The target was a bacterial toxin, or possibly one domain of it.

Target sequence: MLKYRLTEEAKEDLRRIYEYGYKEFGENLADEYFHSFFEAFIKIAESPLIYQSVDNIRLGYKRCPHRSDVIYYRINQDTIEIMAIIGGQDTDVWL

Starting nanobody binder, numbered sequentially along its chain: QVQLQESGGGTVQPGGSLKLSCSAAPELSSDDYSIGWFRQAPGQEREFVAGISLLIGRTYYADSVKGRFTISRDNAMNAVYLQMNSVKAEDTAVYYCAAAPVSAPIGKVEGYIYWGQGTQVTVSS

Folding the sequences together gives this model.
Amino acid sequence: MLKYRLTEEAKEDLRRIYEYGYKEFGENLADEYFHSFFEAFIKIAESPLIYQSVDNIRLGYKRCPHRSDVIYYRINQDTIEIMAIIGGQDTDVWL
Amino acid sequence: QVQLQESGGGTVQPGGSLKLSCSAAPELSSDDYSIGWFRQAPGQEREFVAGISLLIGRTYYADSVKGRFTISRDNAMNAVYLQMNSVKAEDTAVYYCAAAPVSAPIGKVEGYIYWGQGTQVTVSS
């Protein structure tokens, strides 16, 4: 299992997602969703090659769907870098 | 390799106030860790008191301390505080500062990998 780390952009995405979830769905659901991302990061680190490559968007990137969002990551040697977490239909806006 | 240090413990009268401080050496990245306060009275298991997710700024409290205790962070001092107000006899315990990876639930002792040595708080008339 590889190590993972979050980029500064991915951390800001998590903050934005949490704040939205808190406002729209309340504390309990926002907390649950926030922690669920870390379960997803562990699953990516366990099997980093099984998810879809998105070289047409950014060379070397892969994507993992997670509920209403998509986790974009790359593999840098022995580390999974979580690059962005974007709503499933917002790829063109971010990239 | 992180060392946590509590300070501010002591004796306080019922209804009084006390402020505990937690610092880390080296400084903990706010993006990698959460900070929790736990307490342990003689003959009891260590219990969660309050915690703060440094990444998202969210604070958490055990029901027994809600409305009386406040956890906060001072970015300038790189310290986490537990403000204890309206203290009761049952608040008497050794208070521990602890750090957990952001992946761990804040209220569960098993997720905390760095611990301070503890500071005694005694509530007596």

Every structure and every change in binding described here was computed rather than measured.

Upon the binder substitutions D31K in CDR1 and A104S in CDR3, the complex was predicted to form about as readily as before. Binder D31 had made salt bridges with target K11 and R15, while lying near the like-charged E8. Lysine kept only the contact with K11, and binder Y60 lost some packing. S104 gained a backbone hydrogen bond with target H35. Gains and losses may have cancelled, and the starting design was retained.

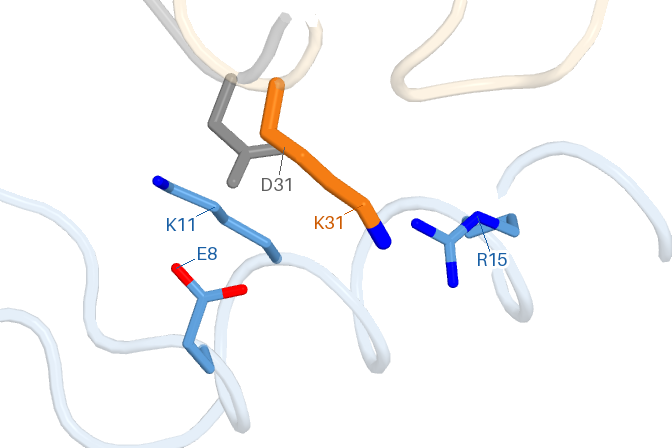
Binder D31K beside target E8, K11 and R15, with the old side chain in gray, the new one in orange and target residues in blue. The close-ups each come from a single predicted structure, whose polar contacts are dashed; the text counts only contacts that most of the models share.

Predicted engagement of the target by the I56M, R58K variant waned. In CDR2, I56 had rested against target R15, Y18 and F34, while R58 hydrogen-bonded to Y18 and paired with E27. The variant could not be placed reliably on the target. Methionine is more flexible than isoleucine, and lysine offers fewer hydrogen bonds than arginine, so either could have loosened the fit. Both were discarded.

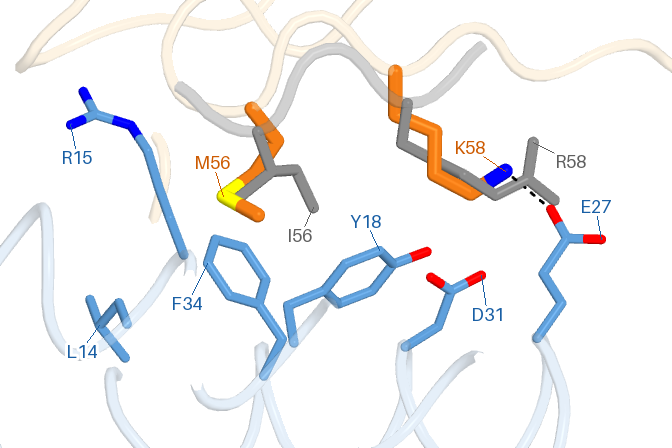
Binder I56M and R58K with target R15, Y18, E27 and F34.

When V102P was introduced into CDR3, predicted binding improved. Proline preserved valine's contact with target F38 and added a backbone hydrogen bond with H35, although binder R58 and S103 lost packing against target E27 and F38, respectively. The proline ring restricts the backbone and may have held the loop in a shape suited to this helix. This variant became the best design so far.

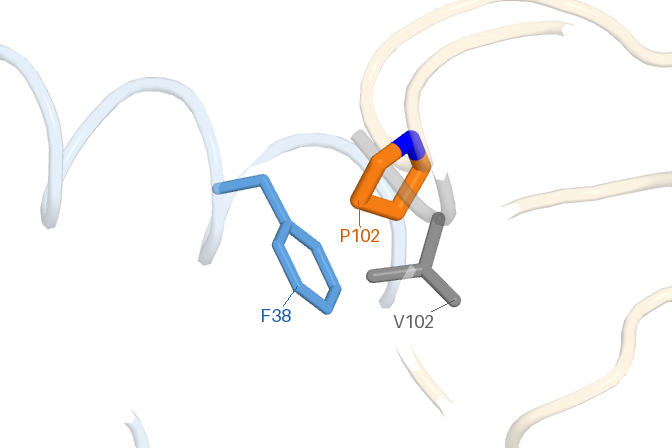
Binder V102P next to target F38.

The computed effect of L55V with S103N was a large drop in engagement. L55, in CDR2, had lain against target K11 and F34 and shared a backbone hydrogen bond with R15, whereas S103 only skimmed H35, F38 and E39. No dependable binding arrangement emerged. The shorter valine may have failed to reach leucine's partners, though asparagine could also have disturbed CDR3. Neither was kept.

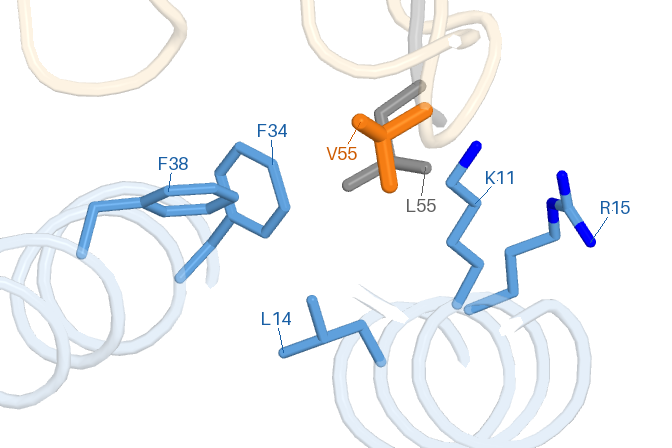
Binder L55V among target K11, L14, R15, F34 and F38.

Upon P105N, the modelled complex formed about as readily as with the best design so far. This CDR3 proline had only grazed target H35, and asparagine found no lasting partner. Little contact was lost and none gained, which was consistent with the outcome. Proline stayed for the next variant.

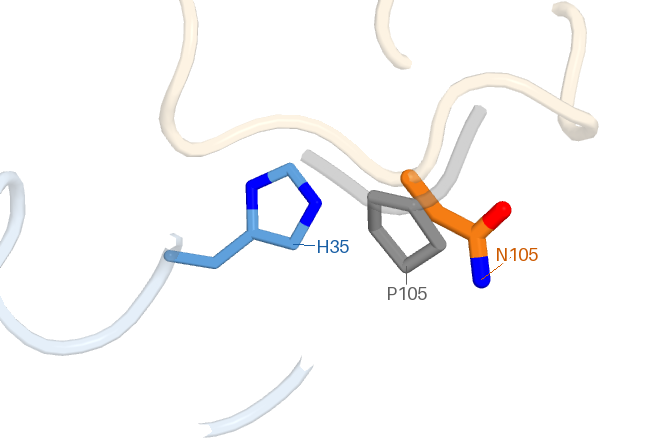
Binder P105N near target H35.

Engagement by the S53N, I56R variant was predicted to fall sharply. Both substitutions lay in CDR2, where S53 had brushed target F34 and I56 had nestled against R15, Y18 and F34. The variant's position on the target was uncertain. Arginine would bring a positive charge to a largely aromatic patch beside target R15, a plausible mismatch, but this pair alone could not assign the blame. It was set aside.

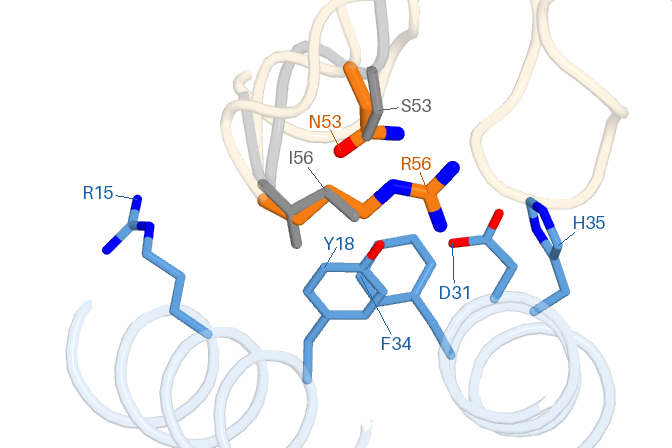
Binder S53N and I56R with target R15, Y18, D31, F34 and H35.

When S53N was introduced alone, predicted binding improved. Asparagine touched target F34 as lightly as serine had, but binder S103 gained a backbone hydrogen bond with target H35 and settled against F38 again. The benefit therefore seemed indirect, perhaps a small shift in how the loops sat. S53N was carried forward, and its result pointed to I56R as the source of the previous loss.

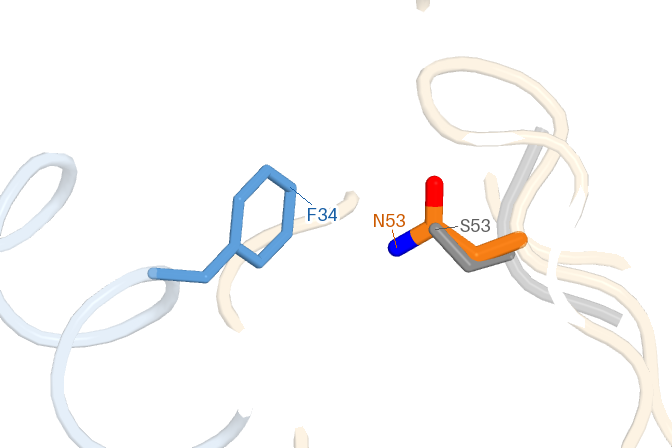
Binder S53N beside target F34.

The predicted effect of Y60A in CDR2 was reduced engagement. Tyrosine had hydrogen-bonded to target D31, which alanine could not do. Binder R58 took up contact with that aspartate and formed a salt bridge, while binder S103 lost its hydrogen bond with target H35. The new ion pair apparently did not make up for the missing tyrosine, so Y60 was retained.

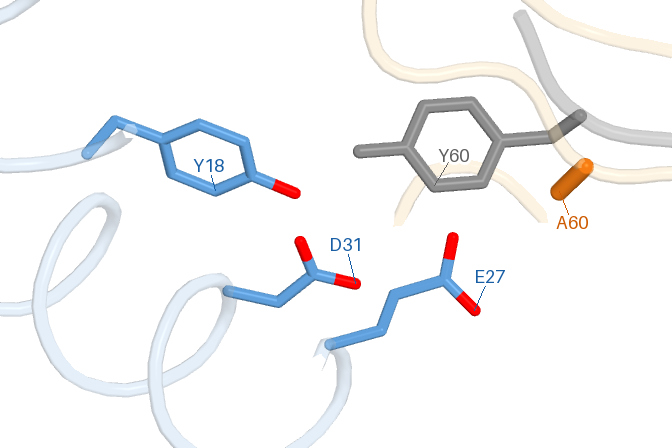
Binder Y60A with target Y18, E27 and D31.

Upon A104V, P105R and V109L, all in CDR3, the complex was predicted to form more readily. Position 104 still only grazed target H35, and position 109 remained without a steady partner. The clear change was at 105, where the long arginine side chain lay against H35 more fully than proline had. That made it a likely contributor, although it was not tested alone. All three entered the best design so far.

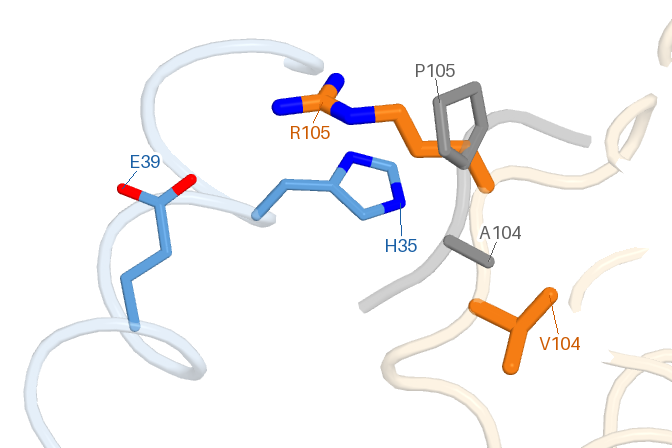
Binder A104V and P105R near target H35 and E39.

Modelled engagement by the I56Y, R105G variant waned greatly. Tyrosine met target Y18 and F34 just as isoleucine had, but glycine gave up most of the contact with H35. Binder L55 and P102 gained packing, while binder D32 lost a salt bridge with target K11 and binder R58 came away from Y18. The bulkier ring may have displaced its neighbors, and glycine may have slackened CDR3. Neither was adopted.

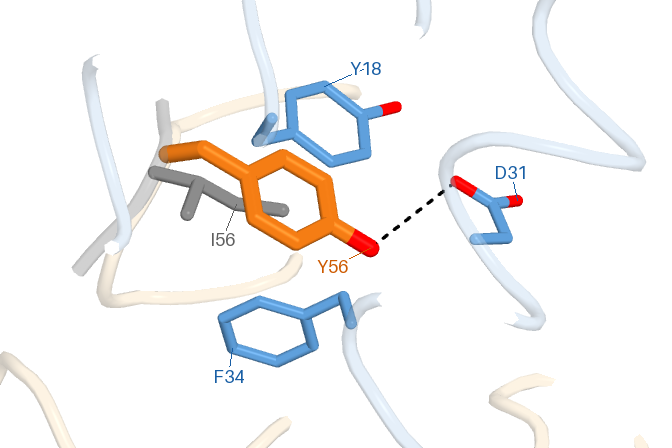
Binder I56Y with target Y18, D31 and F34.

When T59A in CDR2 and G107R in CDR3 were introduced, computed binding improved. Neither position made steady contact with the target before or after, so the contacts did not explain the gain. Both substitutions were carried forward.

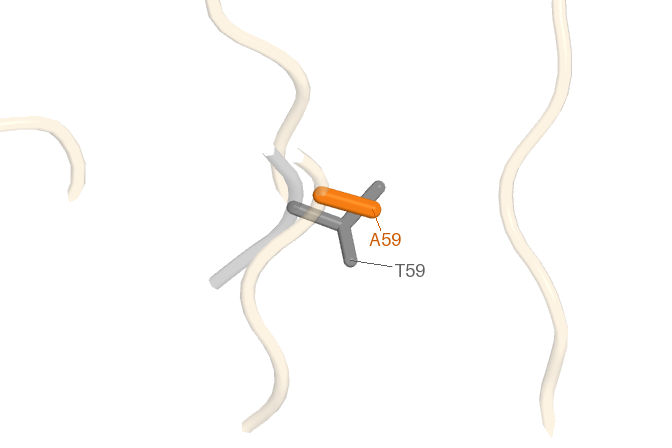
Binder T59A, with no target residue close enough to be drawn.

The predicted effect of binder D31N, R58S and Y60N together was a steep decline in engagement. Binder D31 had paired with target R15, binder R58 had lain along target Y18 and Y22 and hydrogen-bonded to the latter, and binder Y60 had contacted target E27 and hydrogen-bonded to target D31. No trustworthy placement was found for the variant. Removing two charges and shortening two long side chains probably stripped away too much support at once, and all three substitutions were dropped.

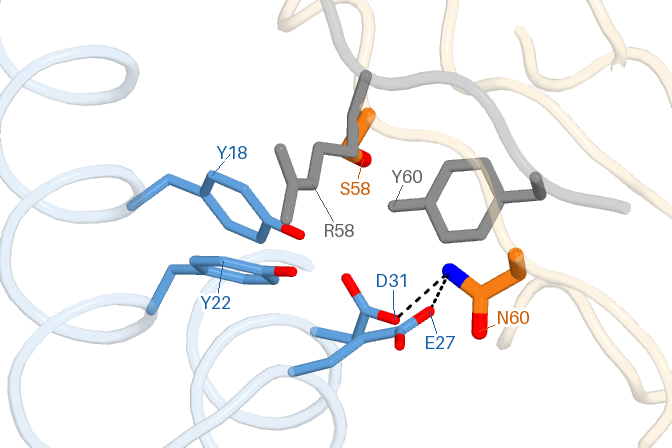
Binder R58S and Y60N with target Y18, Y22, E27 and D31.

Upon G57D in CDR2 and I113D in CDR3, the complex was expected to form about as readily as before. Neither the old residues nor the aspartates held any persistent contact with the target. The added negative charge seemed to be tolerated at these positions, but the best design so far stayed as it was.

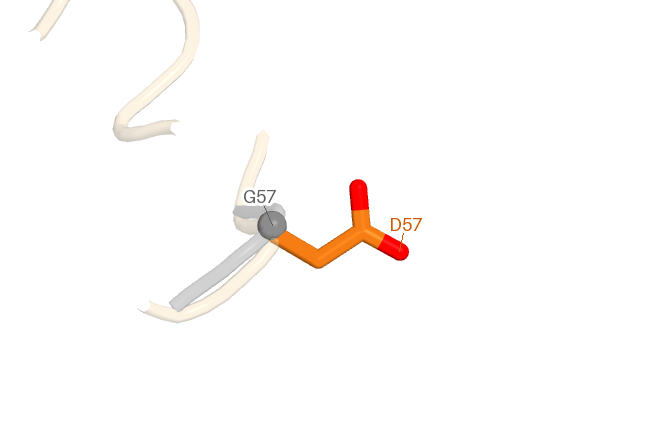
Binder G57D, with no target residue near enough to show.

Predicted engagement by the D32E variant weakened. Binder D32, in CDR1, had formed a salt bridge with target K11, whereas glutamate made no stable contact. The charge was the same, so the extra methylene group probably changed where the carboxylate sat or let it move too freely. Even a conservative substitution could thus undo an ion pair, and aspartate was kept.

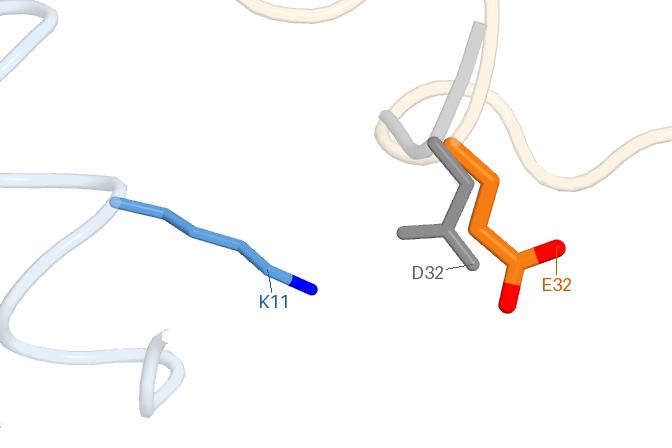
Binder D32E near target K11.

When S29F in CDR1 and A100G in CDR3 were introduced, modelled binding improved. Neither site engaged the target steadily in either form. An effect on loop shape was possible, but the contacts offered no explanation. The pair joined the best design so far.

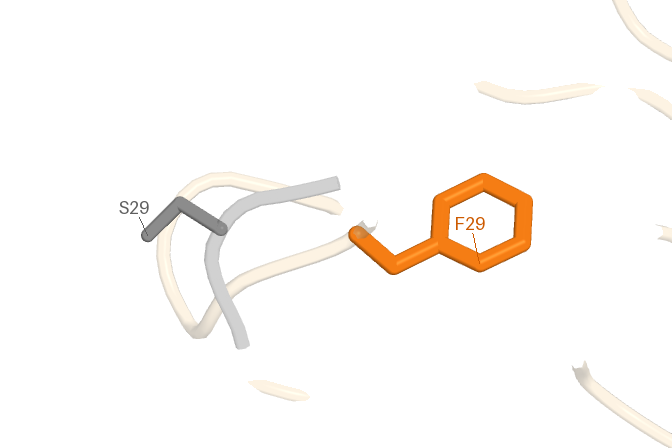
Binder S29F, with no target residue within drawing range.

The computed effect of R58F, V104P and R105N was greatly reduced engagement. Phenylalanine lay against target Y18, E19 and Y22 but lacked arginine's hydrogen bond to Y22 and salt bridge with E27. P104 moved closer to target H35, while N105 lost arginine's contact with H35 and its salt bridge with E39. Binder L55 and I56 gained contacts, but binder D31 and D32 lost salt bridges with target R15 and K11, and binder N53 left target F34. Added packing apparently could not replace the ion pairs, and the variant was discarded.

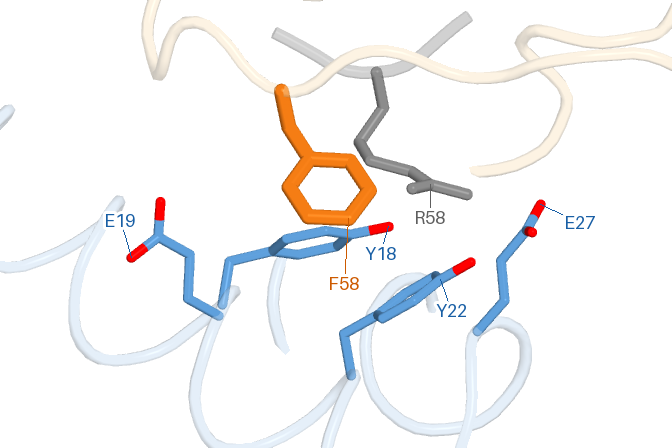
Binder R58F with target Y18, E19, Y22 and E27.

Upon L55Y and Y60S, the complex was predicted to form far less readily. Y55 kept the contact with target K11 and the backbone hydrogen bond with R15, but exchanged F34 for L6 and F38. S60 lost the hold on target D31 and only skimmed E27. Binder R105 and R107 gained salt bridges with target E32 and E27, while binder R58 lost its hydrogen bond to target Y22. The loss of Y60 probably contributed, as it had with alanine, and the larger ring at 55 may have shifted the fit. Neither was kept.

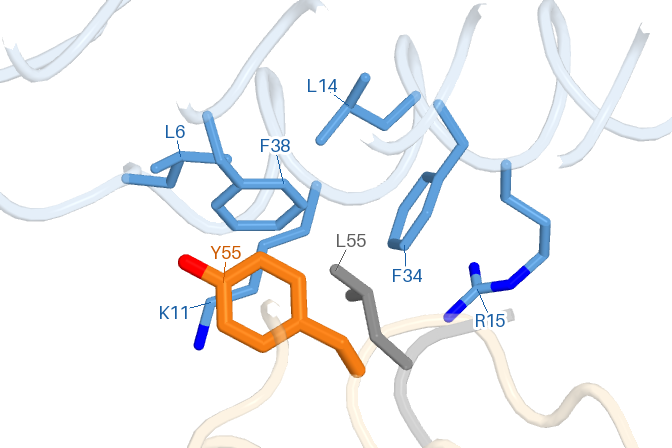
Binder L55Y among target L6, K11, L14, R15, F34 and F38.

The best design overall carried S29F, S53N, T59A, A100G, V102P, A104V, P105R, G107R and V109L. It was predicted to bind far better than the starting design, with a confidently modelled interface.

Final sequence: QVQLQESGGGTVQPGGSLKLSCSAAPELFSDDYSIGWFRQAPGQEREFVAGINLLIGRAYYADSVKGRFTISRDNAMNAVYLQMNSVKAEDTAVYYCAAGPPSVRIRKLEGYIYWGQGTQVTVSS

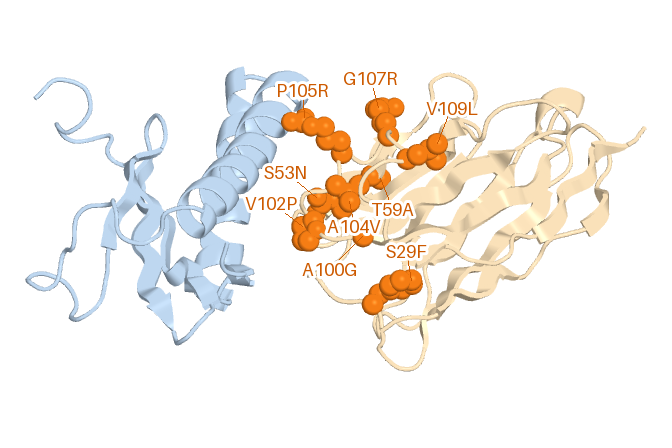
The final complex, with the target in pale blue, the binder in pale orange and side chains that differ from the start as orange spheres.

On this largely helical target surface, the predictions favored a medium-sized aliphatic center flanked by well-placed polar groups. That center was binder L55 and I56, covering target K11, Y18 and F34, with binder N53 also against F34. Beside it, the favored residues were arginine at 58 for target Y18, Y22 and E27, and tyrosine at 60 for target D31. Aspartates at binder 31 and 32 paired with target K11, and the first also with R15, though position 31 tolerated lysine in one double substitution. In CDR3, the predictions favored P102 and S103 against target F38, with R105 reaching H35 and E39.

They argued most directly against arginine at binder 56, alanine at 60 and glutamate at 32. Resizing the residues at 55 and 56, or replacing the arginines at 58 and 105, also fared poorly, though only in combinations that left individual effects uncertain. Some predicted gains came from positions with no steady target contact, while several variants gained contacts and still lost ground. New contacts were therefore a poor guide on their own, and the favored designs preserved the aliphatic center and its surrounding polar partners.